Client: The target is NrdR, a bacterial transcriptional repressor from Chloroflexota, possibly just one domain of it. The site is a largely helical surface with adjoining loops, and the binder is a nanobody.

Target sequence: MNCPECNNDSNKVIESRESSNSIRRRRECISCNERFTTYEKIHITSITVVKRDWSKQDFSIEKLERSIRIACAKRPINDLDISKLILDVEKEVNSLNQANVESKKIGEIVINKLKKLDDVSYIRFASVYKDFKNLSYFEDELNDLSKK

Starting nanobody: QVQLVESGGGVVQPGRSLRLSCAASGSDFTLLVAGWYRQAPGKQRELVASITGSERSTNYADSVKGRFTISRDNSKNTMYLQMNSLKPEDTAVYYCYALYNRGKTISLENMYDYWGQGTQVTVSS

Predicted complex (target, then binder):
Amino acid sequence: MNCPECNNDSNKVIESRESSNSIRRRRECISCNERFTTYEKIHITSITVVKRDWSKQDFSIEKLERSIRIACAKRPINDLDISKLILDVEKEVNSLNQANVESKKIGEIVINKLKKLDDVSYIRFASVYKDFKNLSYFEDELNDLSKK
Amino acid sequence: QVQLVESGGGVVQPGRSLRLSCAASGSDFTLLVAGWYRQAPGKQRELVASITGSERSTNYADSVKGRFTISRDNSKNTMYLQMNSLKPEDTAVYYCYALYNRGKTISLENMYDYWGQGTQVTVSS
């Protein structure tokens, strides 16, 4: 950690404040007494998706985007609304602050947003991301269309 | 394989009612969801109302809530849109839509969607 004024690498922490996902520290350079502020956050460099069978795969927003766009194919939906939904999904997945995320959780995030956008797209996506044993389980999912 | 035929459109005065019908023919598939969409000149096609194949769930555009009612008669394989208290802004071509699944397995490759040809509704004095 180098002083922004003199580039010396020795400093002391004079104050710390914590929030739920960061630590703000006020620092003073030992050499030139310059004061500066640093922020410490947990950095998640990659997210692993944990499948129902416990297999693991890296989270890919590009793969998720392709699945969402397939579900929305030929639907009367503004392309900008689809793009915004994909960005919102990515933001929500990242906001979990977890290195390992269940595929079921990611599917729920997408499904909840698709319900508000287009019911057919939601149905198509749900058919891919939920393991329906029979029509009865699928009908329960369809009945959630009226709940927001 | 499936044909959707709309009927019941026409010209009516504001405040009056119309009932649209959508008859499905040739269906040997399971209905997942059906609905009515509309398109006014120069505008994008929009959802008006939808109903699940089980009929347990309906959805309405905010602009028609309380005025329009979607229903289905499974014995006649027909879907209806009751349109009450019609306004000039309801003027559009109305299309019925249905999503089906072929067979017992629910999957994208077994899903088929169909549109009707449209029926004109005009609300003017």
């Amino acid at each position: 950690m180098n002083c922004p004024e003199c580039n010396n690498d020795s400093n002391k922490v004079i104050e710390s404040r914590e929030s739920s996902n960061s630590i703000r520290r006020r620092r003073e350079c030992i050499s030139c007494n310059e004061r500066f502020t640093t922020y410490e956050k947990i950095h998640i460099t990659s997210i692993t998706v944990v499948k129902r069978d416990w297999s693991k795969q890296d989270f890919s927003i590009e793969k998720l985007e392709r699945s969402i766009r397939i579900a929305c194919a030929k639907r009367p939906i503004n392309d900008l609304d689809i793009s915004k939904l994909i960005l919102d999904v990515e933001k929500e997945v990242n906001s979990l602050n977890q290195a390992n995320v269940e595929s079921k959780k990611i599917g729920e995030i997408v499904i909840n947003k698709l319900k508000k956008l287009d019911d057919v797209s939601y149905i198509r996506f749900a058919s891919v991301y939920k393991d329906f044993k029979n029509l009865s389980y699928f009908e329960d999912e369809l009945n959630d269309l009226s709940k927001k | 394989q499936v044909q959707l035929v709309e009927s019941g459109g026409g010209v009516v005065q504001p405040g009056r009612s119309l009932r649209l019908s959508c008859a499905a023919s040739g269906s040997d598939f399971t209905l997942l969801v059906a609905g009515w969409y509309r398109q006014a000149p120069g505008k994008q096609r929009e959802l008006v109302a939808s109903i699940t194949g089980s009929e347990r769930s309906t959805n309405y555009a905010d602009s028609v809530k309380g005025r329009f009612t979607i229903s289905r008669d499974n014995s006649k394989n027909t879907m209806y849109l009751q349109m009450n208290s019609l306004k000039p802004e309801d003027t559009a071509v109305y299309y019925c839509y249905a999503l089906y699944n072929r067979g017992k397995t629910i999957s994208l490759e077994n899903m088929y969607d169909y549109w009707g040809q449209g029926t004109q509704v005009t609300v003017s004095s």

Consultant: Every verdict here rests on computed structures and predicted interface scores, with no affinity measured. Numbering runs sequentially along each chain, not by an antibody scheme. Each round mutates the incumbent, the best nanobody so far.

Client: What happens with leucine 32 to aspartate, threonine 52 to aspartate and threonine 58 to valine?

Consultant: The variant is far inferior by the score, with no reliable pose. In the starting binder, Leu32 of CDR1 rests on target Phe138 and Thr52 of CDR2 on target Leu142, while Thr58 only grazes the target. Putting charges against those greasy side chains is probably costly.

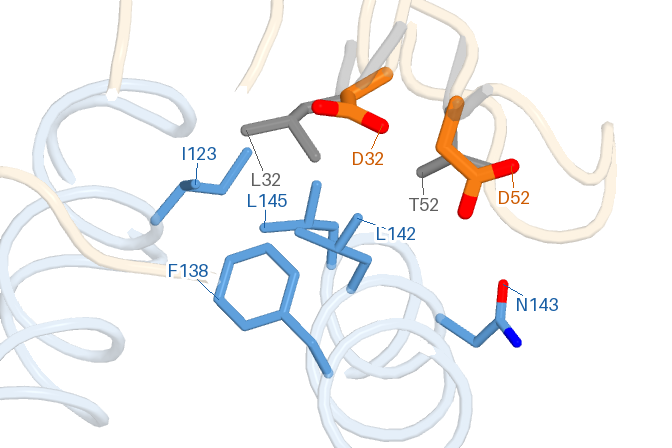
Leucine 32 and threonine 52 to aspartate, overlaid on the earlier pose near target Phe138 and Leu142, with old side chains gray, new ones orange and target residues blue. The close-ups each come from a single predicted structure, whose polar contacts are dashed; the text counts only contacts that most of the models share.

Client: Threonine 30 to isoleucine in CDR1, with leucine 108 to isoleucine in CDR3?

Consultant: By the model, this is less likely to bind. Position 30 gives up target Leu135 and merely brushes Leu145, while Ile108 keeps leucine's contacts with target Arg124 and Val128. That suggests, without proving, that the cost lies at 30.

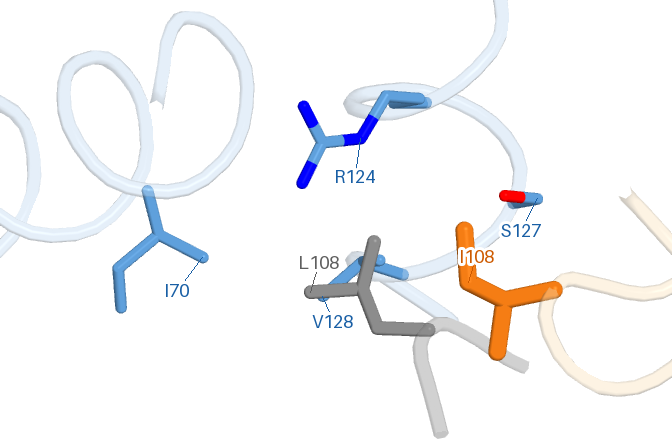
Leucine 108 to isoleucine, beside target Arg124 and Val128.

Client: Threonine 52 to isoleucine and tyrosine 97 to asparagine?

Consultant: The pair is superior by the score and becomes the incumbent. Position 52 moves from target Leu142 to Asp119, Tyr122 and Ile123, where a hydrocarbon side chain plausibly fits better. In CDR3, Asn97 loses tyrosine's packing on target Arg75 and Val120 but still hydrogen-bonds to Arg75. The binder's framework Tyr37 gains a hydrogen bond to target Asp118. The credit cannot be divided.

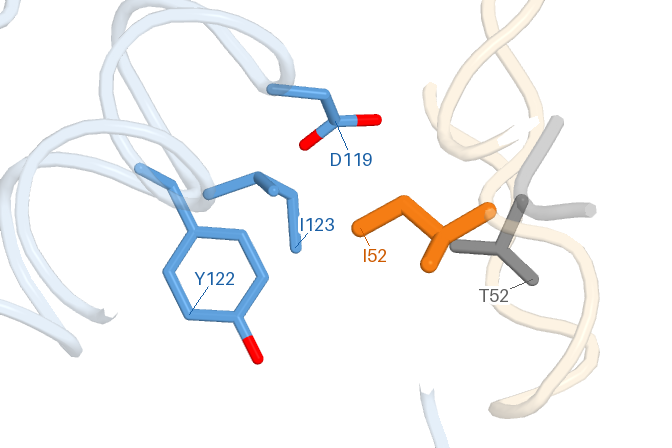
Threonine 52 to isoleucine, with the old binder overlaid on the new pose, against target Asp119, Tyr122 and Ile123.

Client: Threonine 30 to serine, leucine 31 to valine and aspartate 113 to tyrosine?

Consultant: These are inferior by the score. In CDR3, Asp113 forms salt bridges with target Arg75 and Arg124; tyrosine replaces them with packing and a hydrogen bond to the target's Ala73 backbone. Ser30 picks up target Leu135, and position 31 stays unengaged. The lost charge pairing may outweigh the gains.

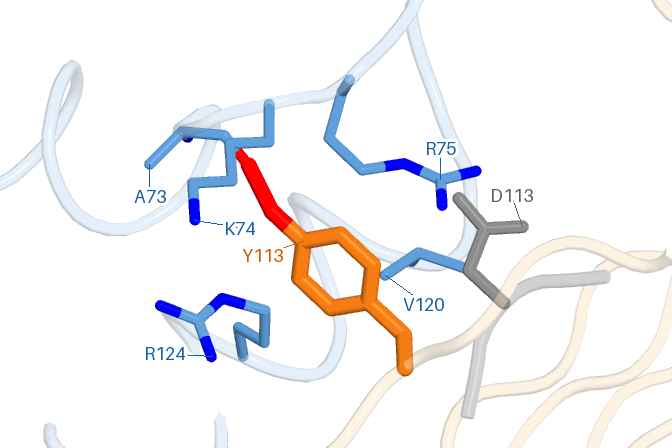
Aspartate 113 to tyrosine, among target Ala73, Lys74, Arg75 and Arg124.

Client: Isoleucine 52 to threonine, glycine 53 to proline and arginine 102 to proline?

Consultant: The model finds binding much less likely and settles on no pose. The binder's Ile52 packing is sacrificed, while Gly53 and Arg102 have no steady contacts to lose. Since the starting design accommodates Thr52, I suspect the prolines distort CDR2 or CDR3.

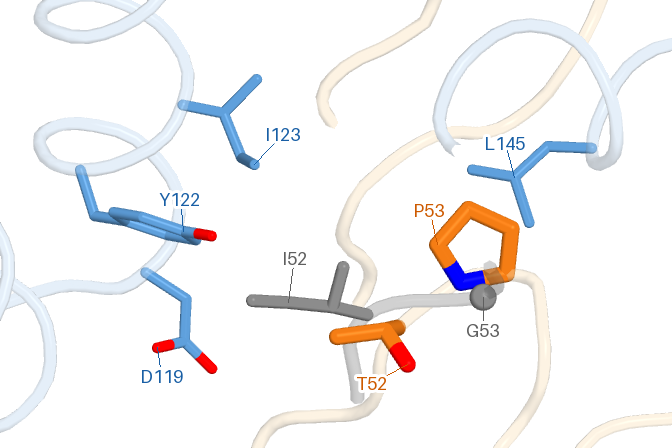
Isoleucine 52 to threonine and glycine 53 to proline, overlaid on the earlier pose near target Tyr122 and Ile123.

Client: Leucine 32 to tyrosine and serine 107 to proline?

Consultant: Far inferior by the score, without a dependable pose. The incumbent's Leu32 lies against target Ile123, and its Ser107 skims target Ser127. Tyrosine may be too bulky, or proline may bend CDR3 unfavorably.

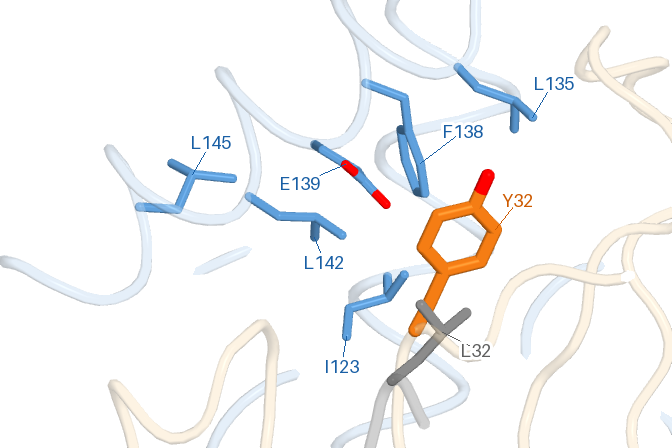
Leucine 32 to tyrosine, near target Ile123, Phe138 and Leu142.

Client: Glycine 53 to aspartate, with leucine 108 to isoleucine?

Consultant: The score is essentially level, so the incumbent stays. Asp53 only grazes target Leu145, and Ile108 preserves the packing on target Arg124 and Val128. A similar hydrophobe seems acceptable at 108.

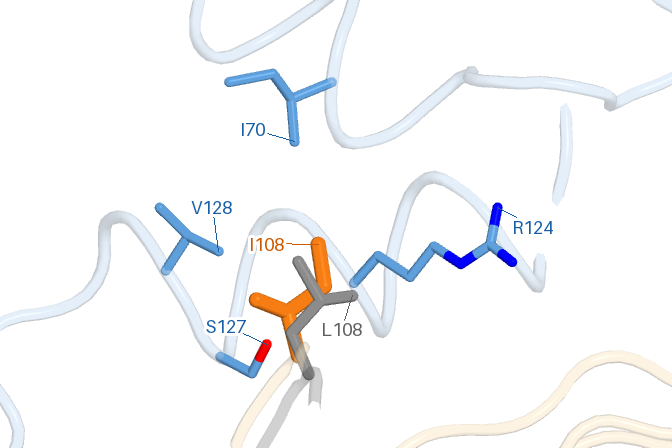
Leucine 108 to isoleucine, next to target Arg124 and Val128.

Client: Leucine 32 to valine, isoleucine 51 to proline and leucine 108 to serine?

Consultant: Binding is far less likely by the model, and no convincing pose emerges. Both binder leucines, on target Ile123 and Val128 respectively, are shortened. Binder Ile51 makes no steady contact, but proline there could disturb the fold.

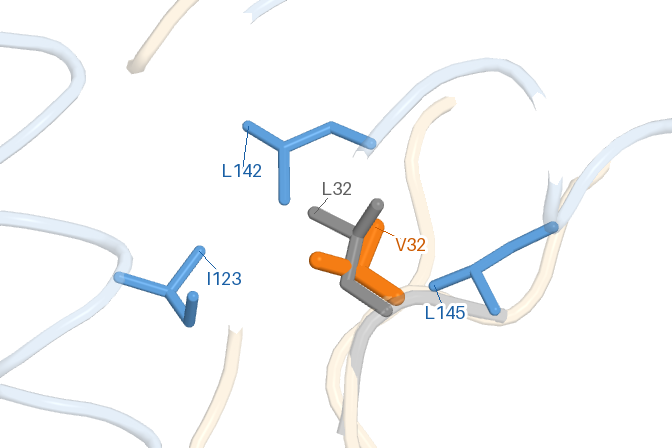
Leucine 32 to valine, overlaid on the earlier pose near target Ile123 and Leu142.

Client: Leucine 32 to phenylalanine, serine 54 to leucine and leucine 108 to alanine?

Consultant: This set is inferior by the score. Phe32 keeps target Ile123 and adds Phe138 and Leu142, but Ala108 no longer reaches target Arg124 or Val128. Position 54 stays unengaged. Extra packing in CDR1 apparently fails to repay the loss in CDR3.

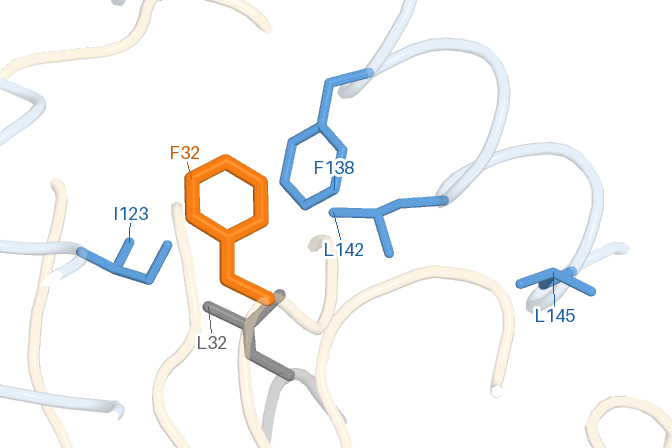
Leucine 32 to phenylalanine, against target Ile123, Phe138 and Leu142.

Client: Glutamate 55 to aspartate and asparagine 97 to tyrosine?

Consultant: The result is far inferior by the score. Position 55 has no steady contact either way. Tyr97 regains its packing on target Arg75 and Val120, but the pose shifts: binder Ile52 and Leu99 leave target Ile123, and binder Asp113 loses its salt bridge to Arg75. The larger ring may prevent the incumbent's seating.

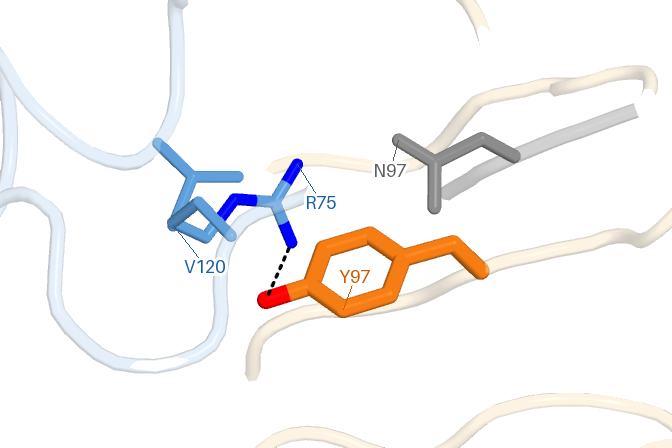
Asparagine 97 to tyrosine, beside target Arg75 and Val120.

Client: Isoleucine 52 to serine, glycine 53 to serine and isoleucine 106 to proline?

Consultant: By the model it is much less likely to bind, and it has no trustworthy pose. Serine probably cannot replace Ile52's packing on target Tyr122 and Ile123. Binder Ile106 only brushes target Ser127, so any harm from proline may come through loop shape.

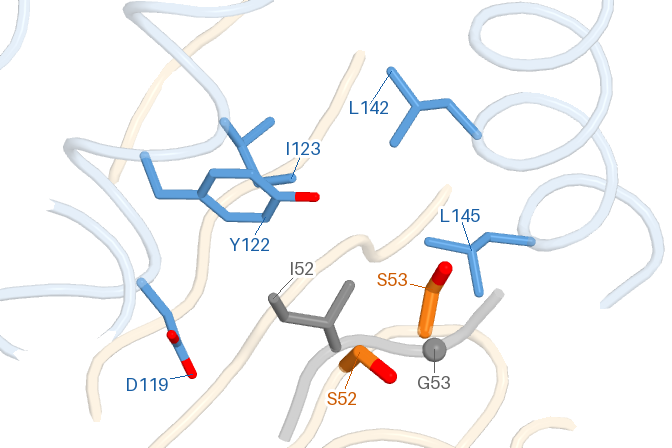
Isoleucine 52 and glycine 53 to serine, overlaid on the earlier pose near target Asp119, Tyr122 and Ile123.

Client: Isoleucine 52 to arginine, with glutamate 55 to aspartate?

Consultant: The score calls it about even, and neither is kept. Arg52 trades isoleucine's contacts for packing on target Leu142 and a hydrogen bond to Asn143, which binder Asp55 also touches. Binder hydrogen bonds to target Asp118 and Asp119 disappear, so gains and losses seem to cancel.

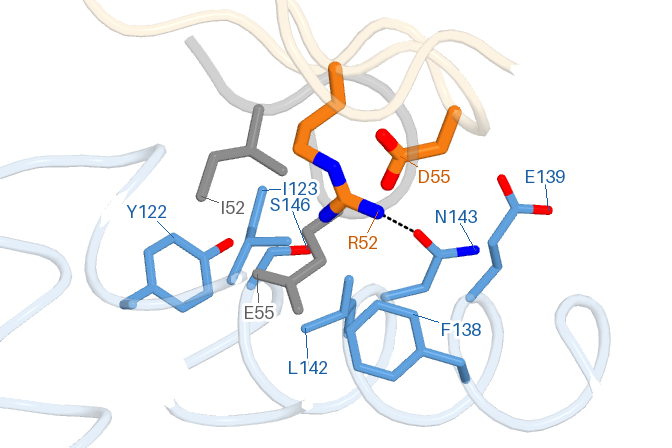
Isoleucine 52 to arginine and glutamate 55 to aspartate, near target Leu142 and Asn143.

Client: Serine 54 to arginine, asparagine 59 to leucine and aspartate 113 to asparagine?

Consultant: That is far inferior by the score, with no reliable pose. Binder Ser54 has no steady partner, but Leu59 cannot keep asparagine's hydrogen bond to target Asp119, and neutral Asn113 cannot form salt bridges with the target's arginines. Either loss could matter.

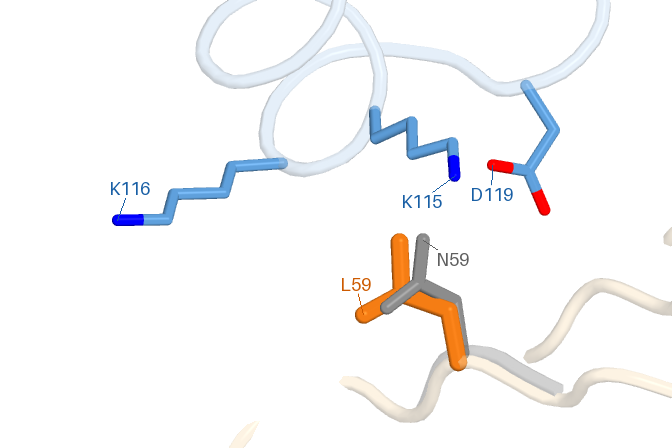
Asparagine 59 to leucine, overlaid on the earlier pose near target Lys115, Lys116 and Asp119.

Client: Glycine 53 to leucine and methionine 111 to valine?

Consultant: The model rates binding much less likely. Val111 loses methionine's contact with target Arg124, and binder Leu108 comes off that arginine too. Leu53 finds no partner. A long side chain at 111 may help seat CDR3.

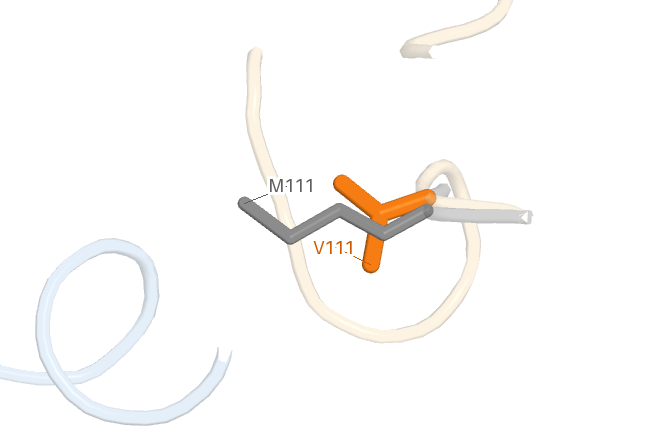
Methionine 111 to valine, with the old binder overlaid on the new pose and no target residue near enough to draw.

Client: Glutamate 55 to tyrosine, asparagine 97 to phenylalanine and lysine 104 to arginine?

Consultant: Far inferior by the score, and the pose is unresolved. Of these binder residues, only Asn97 has a steady contact, its hydrogen bond to target Arg75. Phenylalanine cannot make that bond and adds bulk, so it is my main suspect.

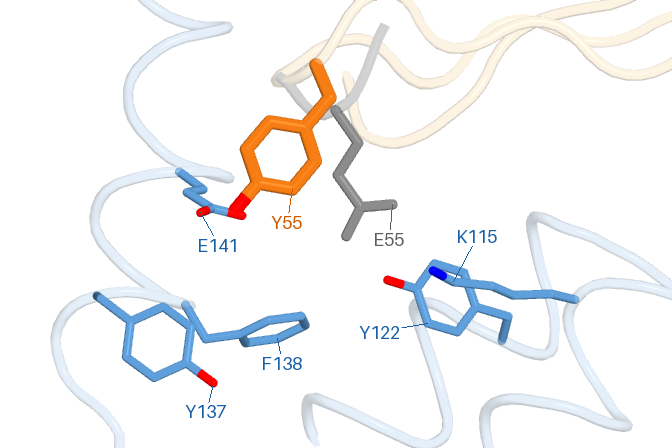
Glutamate 55 to tyrosine, overlaid on the earlier pose near target Tyr122, Tyr137 and Phe138.

Client: Serine 57 to tyrosine, asparagine 59 to arginine and leucine 108 to phenylalanine?

Consultant: This is more likely to bind, by the model, and takes over as incumbent. In CDR2, previously idle position 57 now lies on target Leu142, Asn143 and Ser146 and hydrogen-bonds to Asn143. Arg59 turns a hydrogen bond with target Asp119 into a salt bridge and also bonds to the backbone of target Lys115 and Lys116. Phe108 keeps leucine's partners, adds target Ile70 and makes a backbone hydrogen bond to target Ser127. Any of these could contribute, despite binder Asp113 losing its salt bridge to target Arg124.

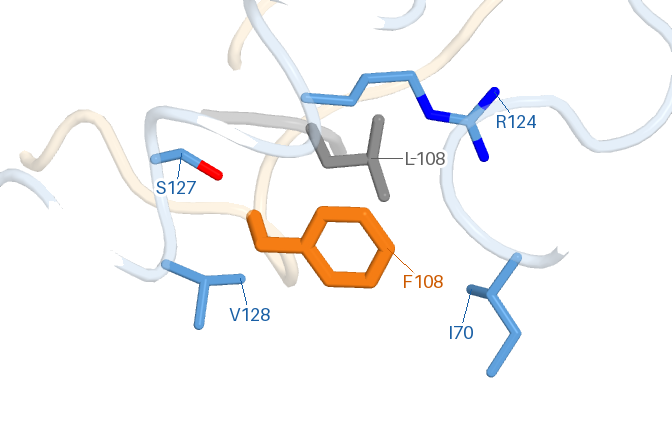
Leucine 108 to phenylalanine, among target Ile70, Arg124, Ser127 and Val128.

Client: Serine 50 to asparagine, tyrosine 57 to tryptophan and asparagine 97 to tyrosine?

Consultant: The trio is inferior by the score. Asn50 retains the hydrogen bond to target Asp119, but Trp57 loses target Ser146 and the hydrogen bond to Asn143. Tyr97 again packs on target Arg75 and Val120, while binder Val33 and Tyr37 lose contacts. Bulk at 97 may again unsettle the fit.

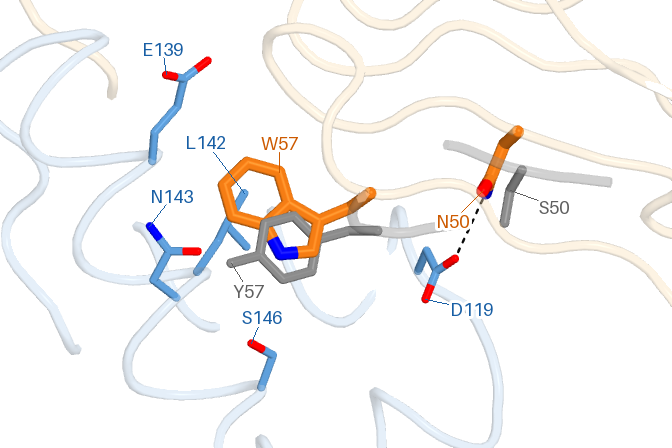
Tyrosine 57 to tryptophan and serine 50 to asparagine, near target Asp119, Leu142 and Asn143.

Client: Serine 54 to glycine, serine 107 to glycine and phenylalanine 108 to lysine?

Consultant: Binding is less likely by the model. Lys108 holds none of phenylalanine's contacts, plausibly because a positive charge suits neither target Val128 nor Arg124. Gly54 loses a backbone hydrogen bond to target Glu139, and Gly107 a light touch on target Ser127.

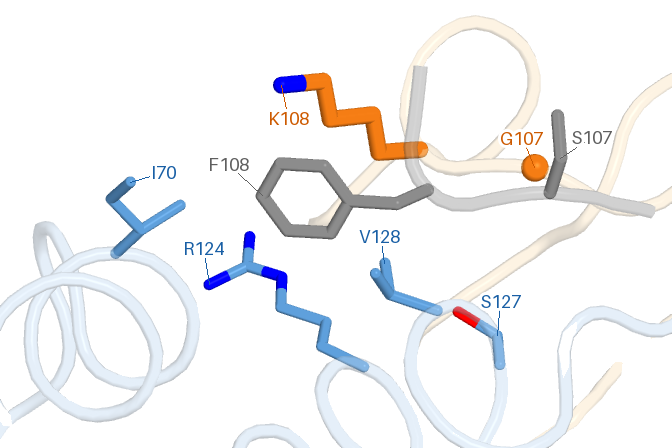
Phenylalanine 108 to lysine and serine 107 to glycine, near target Ile70, Arg124 and Val128.

Client: Which design comes out best?

Consultant: The incumbent carrying Ile52, Tyr57, Arg59, Asn97 and Phe108. It is far superior to the start by the score, with a confidently predicted interface.

Final nanobody: QVQLVESGGGVVQPGRSLRLSCAASGSDFTLLVAGWYRQAPGKQRELVASIIGSERYTRYADSVKGRFTISRDNSKNTMYLQMNSLKPEDTAVYYCNALYNRGKTISFENMYDYWGQGTQVTVSS

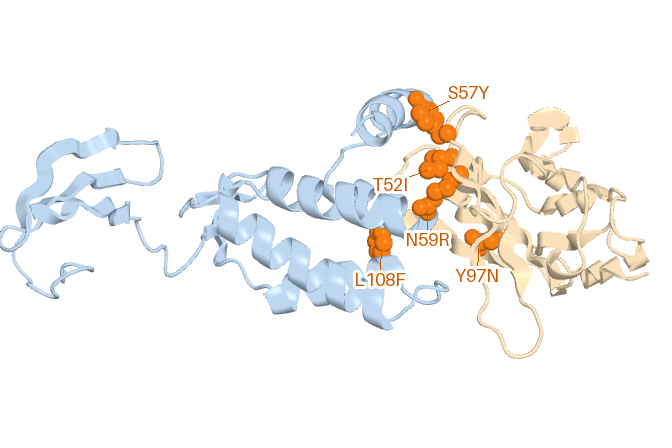
The final complex, with the target pale blue, the binder pale orange and side chains that differ from the start as orange spheres.

Client: So what does this target want from a binder?

Consultant: The predictions favor hydrophobic packing flanked by matched polar groups, though mutations come in sets, so individual preferences are inferences. Binder Val33, Ile52 and Leu99 cover target Ile123, while Leu32 and Ile106 meet target Phe138. Binder position 108 favors a sizable hydrophobe against target Val128 and Arg124, supported by a long Met111. Tyrosine at 57 both packs and hydrogen-bonds around target Asn143.

Target Asp119 suits binder Arg59 and Ser50, and target Arg75 suits a compact, polar Asn97, an acidic Asp113 and framework Tyr37. The predictions disfavor prolines in CDR2 and CDR3, small or charged residues at 108, shortening 111, neutralizing 113 and, once Ile52 is present, aromatic bulk at 97.